Interviewer: What chemical problem does this site pose?

Designer: The target is a response regulator transcription factor from Nocardioides, possibly a single domain of it. The site is a largely nonpolar helical face bordered by polar and charged groups, so a binder must cover the first while accommodating the second. Every structure and effect here is computed, and none has been confirmed by experiment.

Interviewer: The target sequence is: MTCTRVTSIQSRRPPHPGNLTDREHQVVALIARGCSNHEIAGQLYLSINSVKTYIRSAYRKIGVTRRTQAVIWAIAHDVNENGADQATG

The starting nanobody, numbered sequentially rather than by an antibody scheme, is: QVQLQESGGGLVQAGGSLRLSCAASGTSDRINAAGWYRQAPGKERELVAGINSRGRAIYADSVKSRFTISRDNAKNTVYLQMNSLKPEDTAVYYCAAVFDKYSKKEYWGQGTQVTVSS

In silico complex, binder last:
Amino acid sequence: MTCTRVTSIQSRRPPHPGNLTDREHQVVALIARGCSNHEIAGQLYLSINSVKTYIRSAYRKIGVTRRTQAVIWAIAHDVNENGADQATG
Amino acid sequence: QVQLQESGGGLVQAGGSLRLSCAASGTSDRINAAGWYRQAPGKERELVAGINSRGRAIYADSVKSRFTISRDNAKNTVYLQMNSLKPEDTAVYYCAAVFDKYSKKEYWGQGTQVTVSS
């Protein structure tokens, strides 16, 4: 039954630039703010190795190899941290 | 070829102001996004401020409220207004920019020295 409860776009967001997953997008947004890998790990409740894995995957998807490139890419695509608290599955 | 040229650096006393410019040449493309970075001796290069094509700006916490990034699209130039300068702001300042938001090629200027004396 698909009554009136389907009018909300609560669990669906537009695709992130670069086909980034929610986690990859969160990581790139924090990189653009100047956060270190340790600060990212703390804010997202991740191990530092997980952060590094997300960074490697995100960089491959967006085609960059250096952190300064990733920052400029994020600035260009208006990437921000707003998705950090919205992961519901 | 595409070139970014920084200017406006120099020696200034603490509390003073400088305005850095980053002018793009060698292209008909407008700067899409740009950032100012700085590197002090013995330190890693760090982002100071960035600006995108819609004029949205971000700032490092250490310069927030004292520095303002802006752009003049007609001149294809990005500016960094630096107020209330401190000796800790002493560094070489570099401009970096992309000319298309889907391009992976960033361009860098040669850098301009800013020295803040106490």

How do they meet?

Designer: The binder's framework and loops cover the target's helix at T68, V71, I72, I75 and A76. On either side, the binder's R54 and R56 form salt bridges with target D78, and its E106 forms one with target R66.

Interviewer: What does A97S do in CDR3?

Designer: Predicted affinity is essentially unchanged. The alanine only grazes target I72 and the serine makes no lasting contact, so little seems at stake. The starting design remains the incumbent, the best so far.

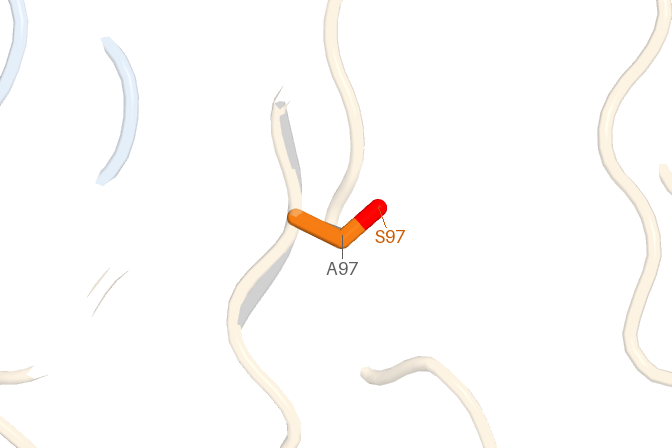
A97S, with the old binder overlaid on the new pose and no target residue near enough to draw; close-ups show old side chains gray, new ones orange and target residues blue. Throughout, dashed lines are the polar contacts of just the one model drawn; the text follows the consensus of the predictions, so the two can differ.

Interviewer: What about I51N and N52S in CDR2, with Y102T in CDR3?

Designer: Predicted affinity decreases. S52 still rests on target I75 but lacks the asparagine's hydrogen bond to that backbone, and the binder's R56 loses its salt bridge. Positions 51 and 102 are marginal before and after. Serine may be too short, though the three mutations cannot be separated.

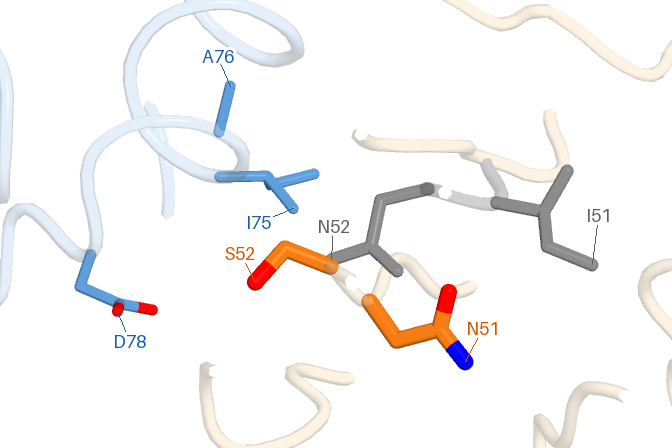
N52S and I51N near target I75, A76 and D78.

Interviewer: And Y102D with E106Y, both in CDR3?

Designer: Predicted affinity increases, making this variant the incumbent. Y106 gives up the glutamate's salt bridge and its hydrogen bond to target Q69, and instead lies against target V64, Q69 and I72. Covering that surface with a ring may be worth more than an exposed ion pair. D102 loses a faint touch on target H77, and its share is unknown.

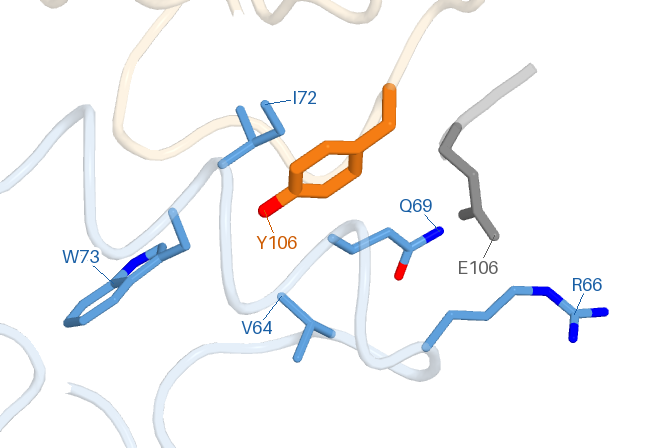
E106Y among target V64, R66, Q69, I72 and W73.

Interviewer: How do R54N in CDR2 and K104N in CDR3 fare?

Designer: They are expected to hurt. Neither asparagine holds a contact. K104 only brushes target G63, whereas R54 pairs with target D78, so losing that charge is the likelier cause.

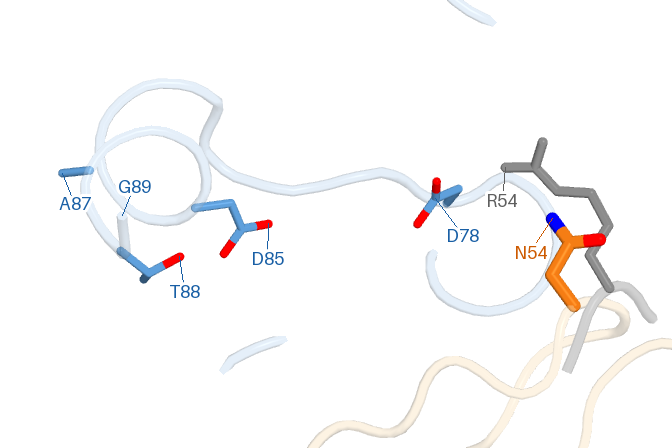
R54N near target D78 and D85.

Interviewer: What happens with G50I in CDR2?

Designer: Predicted affinity decreases sharply, and no reliable binding arrangement emerges. The glycine sits just against target I75, probably with no room for a branched side chain.

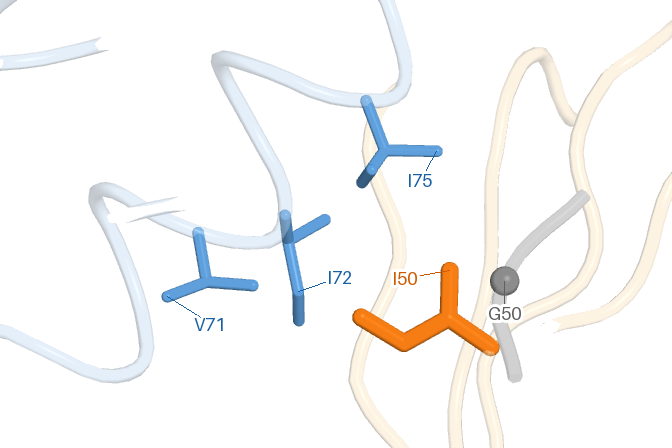
G50I beside target V71, I72 and I75.

Interviewer: And G35D in CDR1?

Designer: It is expected to hurt badly, and the complex cannot be placed with confidence. This glycine lightly touches target I72. Aspartate would put both bulk and charge against a nonpolar surface, which is plausibly costly.

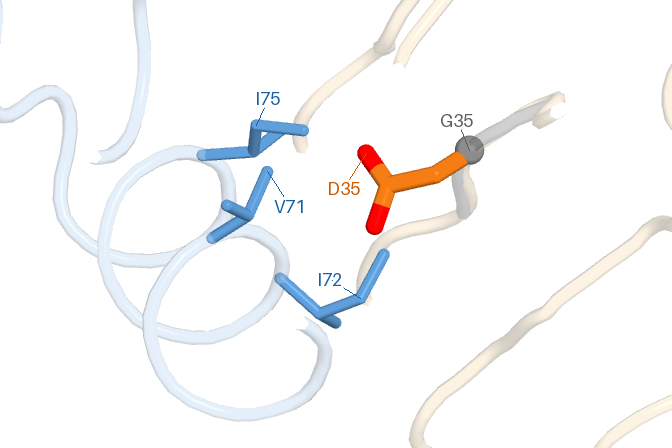
G35D near target V71, I72 and I75, with the variant overlaid on the earlier pose.

Interviewer: Suppose R56Q in CDR2 comes with V98L in CDR3.

Designer: Predicted affinity decreases. L98 keeps the valine's contact with target I72 and adds A76. But Q56 only skims target D78 where arginine makes a salt bridge, and the binder's N52 loses a hydrogen bond to the same aspartate. A looser hold there may outweigh the added packing.

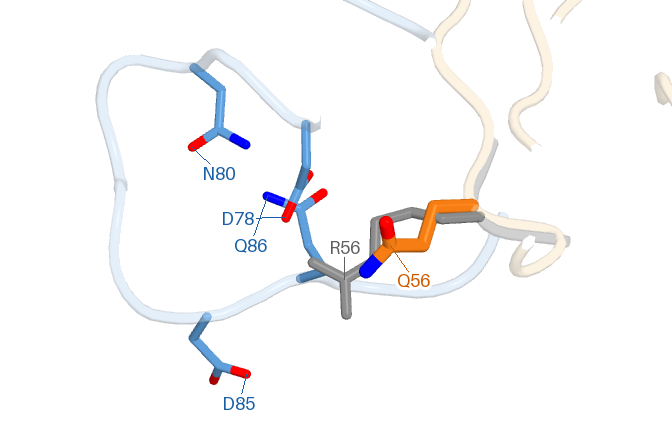
R56Q near target D78, N80 and Q86.

Interviewer: What do N52T and I58V do in CDR2?

Designer: The pair is expected to hurt greatly, leaving no dependable model of the complex. In the incumbent, both residues lean on target I75, and N52 also touches A76 and hydrogen-bonds to the I75 backbone and D78. Both replacements have less reach, which may undo that fit.

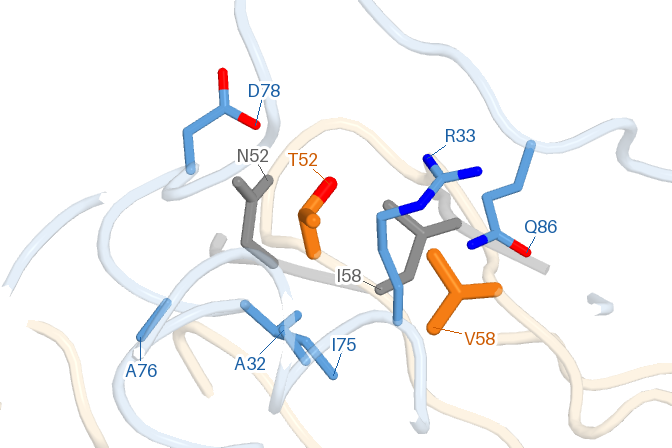
N52T and I58V around target I75, A76 and D78.

Interviewer: And A34I in CDR1, with N52R and R56G in CDR2?

Designer: There is a large decrease in predicted affinity, and the docking is uncertain. The variant removes the N52 amide and the R56 salt bridge, and adds bulk where alanine just meets target I72 and I75. Any of these could be responsible.

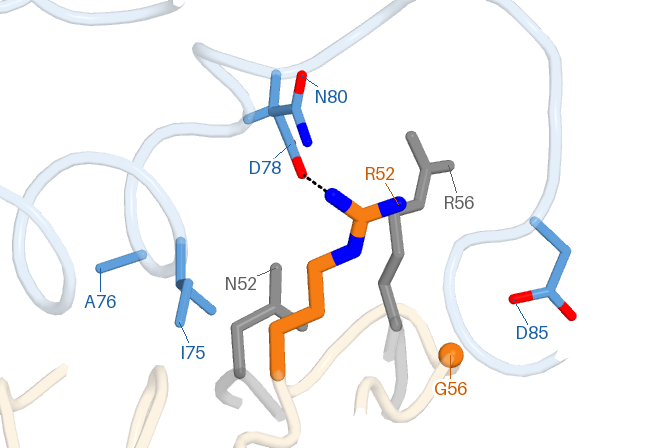
N52R and R56G near target I75, A76 and D78.

Interviewer: What does R56H do alone?

Designer: It is expected to help, and it joins the incumbent. The salt bridge to target D78 becomes a hydrogen bond, with the ring also packing against that residue. A compact, less flexible donor may suit this spot better than a long charged one.

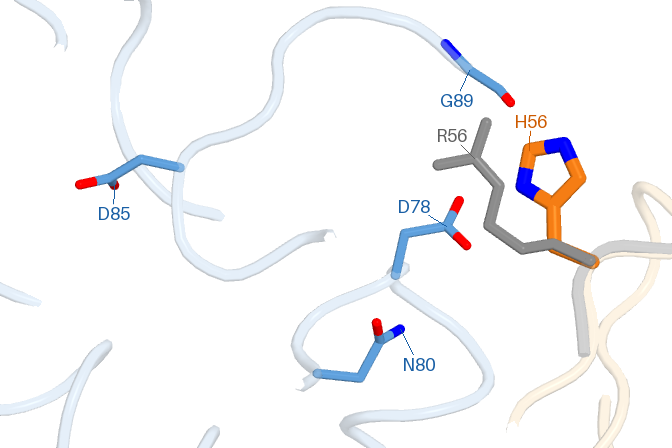
R56H near target D78, N80 and D85.

Interviewer: How about H56K with K104F and Y106I?

Designer: Predicted affinity decreases steeply, with no trustworthy pose. K104 has no stable contact to lose, but the histidine on target D78 and the tyrosine across target V64, Q69 and I72 go together. Losing both rings may explain it, although the phenylalanine could also interfere.

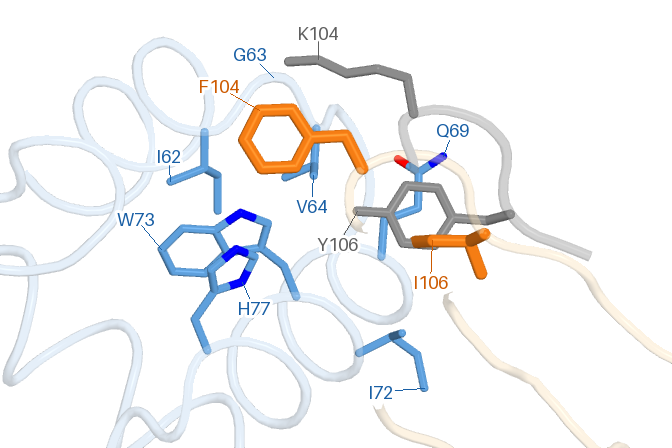
Y106I and K104F near target G63, V64, Q69 and I72.

Interviewer: And G50N with Y106W?

Designer: These are expected to hurt severely. The nanobody docks differently: N50 hydrogen-bonds to the backbone of target A32, and W106 leaves the tyrosine's patch for target A32, R33 and I75. Crowding at position 50 would fit the G50I result, but the larger ring may contribute.

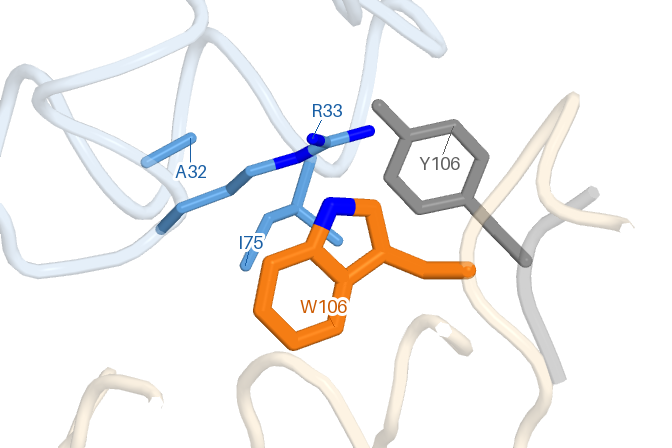
Y106W by target A32, R33 and I75, with the old binder overlaid on the new pose.

Interviewer: What comes of N32E in CDR1 with Y106N?

Designer: Predicted affinity decreases greatly. Binder position 32 skims target A76 either way, while N106 keeps only target Q69, losing V64 and I72. That suggests the nonpolar coverage matters, and new hydrogen bonds from the binder's R54 and H56 do not compensate.

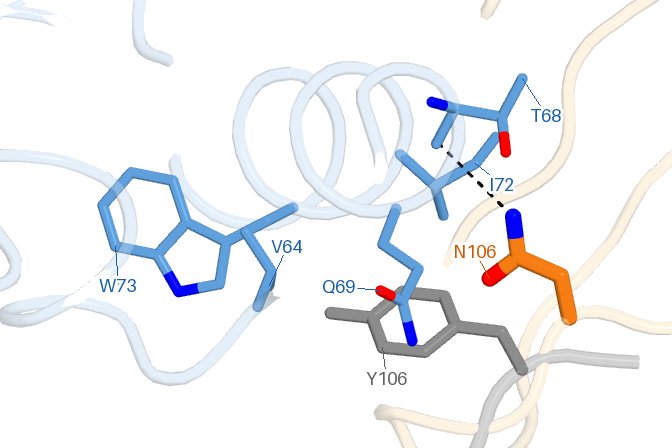
Y106N near target V64, Q69 and I72.

Interviewer: What about H56W with V98I?

Designer: A large decrease in affinity is predicted. I98 still meets target I72, and W56 rests on target D78 without the histidine's hydrogen bond. The binder's L47 and N52 lose some packing while its K101 and K104 gain some. These shifts do not readily explain so large a drop.

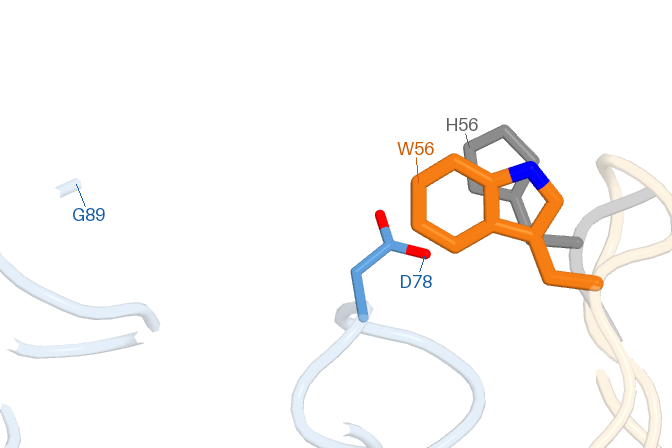
H56W near target D78 and G89.

Interviewer: And I58A by itself?

Designer: It is expected to hurt. Isoleucine packs against target I75 and N80, and alanine reaches neither. The binder's L47 also slips off I75, and its Y106 off target V64, so this side chain may help seat the whole interface.

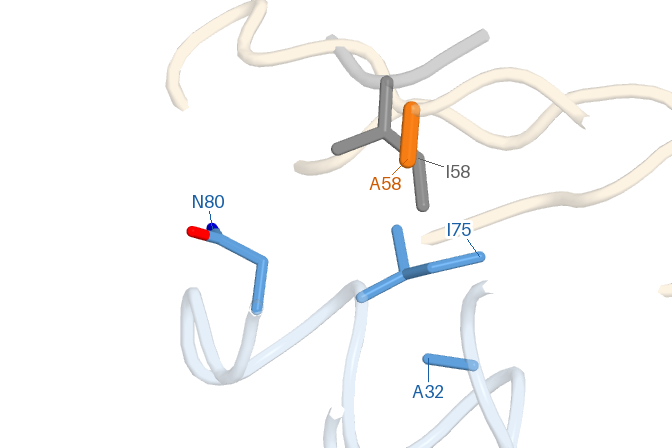
I58A near target A32, I75 and N80.

Interviewer: How do N32G, G55M and A96L, one in each CDR, fare together?

Designer: Predicted affinity increases, and all three enter the incumbent. L96 keeps the alanine's contact with target I72 and extends to T68, while G32 and M55 have no steady partner. Better filling by leucine is the natural inference, though effects on loop shape remain possible.

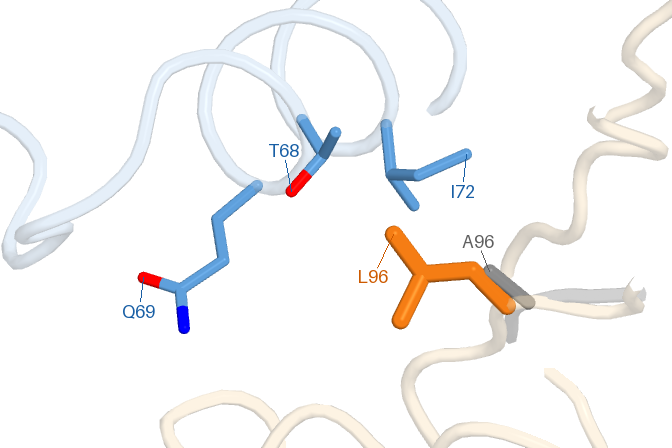
A96L beside target T68, Q69 and I72.

Interviewer: What does G50Y do?

Designer: It is expected to hurt heavily, and no convincing complex forms. As with isoleucine and asparagine, a side chain probably crowds the spot where glycine lets target I75 come close.

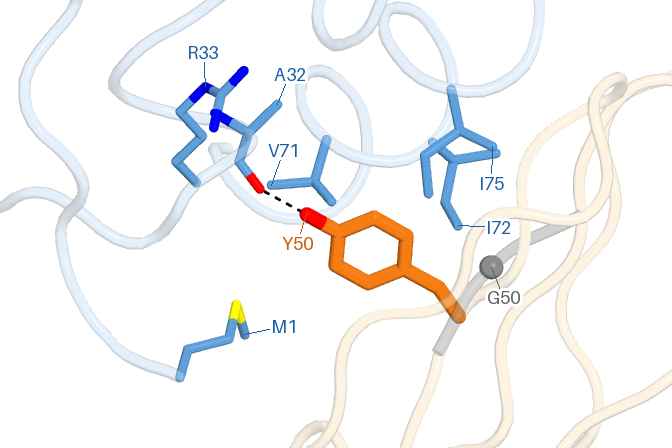
G50Y near target V71, I72 and I75.

Interviewer: Which design is best overall?

Designer: The one carrying N32G, G55M, R56H, A96L, Y102D and E106Y. Its predicted affinity is far higher than the starting design's, and its interface is modelled with confidence.

Its sequence is: QVQLQESGGGLVQAGGSLRLSCAASGTSDRIGAAGWYRQAPGKERELVAGINSRMHAIYADSVKSRFTISRDNAKNTVYLQMNSLKPEDTAVYYCLAVFDKDSKKYYWGQGTQVTVSS

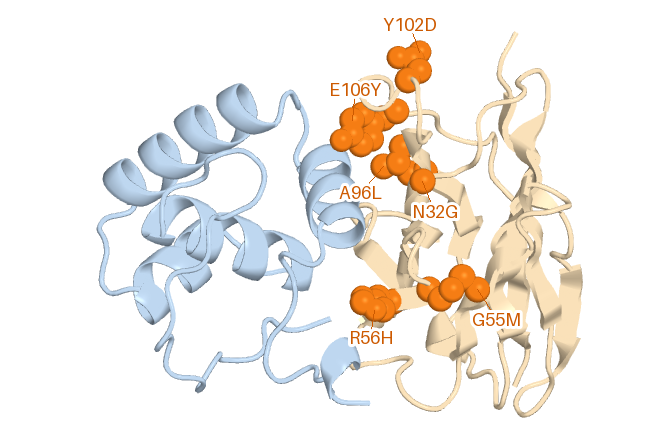
The final complex, with the target pale blue, the binder pale orange and side chains that differ from the start as orange spheres.

Interviewer: So what does this target want from a binder?

Designer: The predictions favor close nonpolar coverage of its helix: the binder's Y106 across target V64, Q69 and I72, L96 and V98 on I72, and I58 on I75. The binder's Y37, L47 and W108, never varied, cover target T68 and V71. At the polar edge, the predictions favor an amide at binder position 52 for the target's I75 backbone and D78, with R54 and H56 also engaging that aspartate.

They disfavor bulk at binder G50, aspartate at G35 and trimming I58 to alanine. Variants replacing N52, R54, H56 or Y106 also fare worse, though always alongside other mutations, so those preferences are less certain.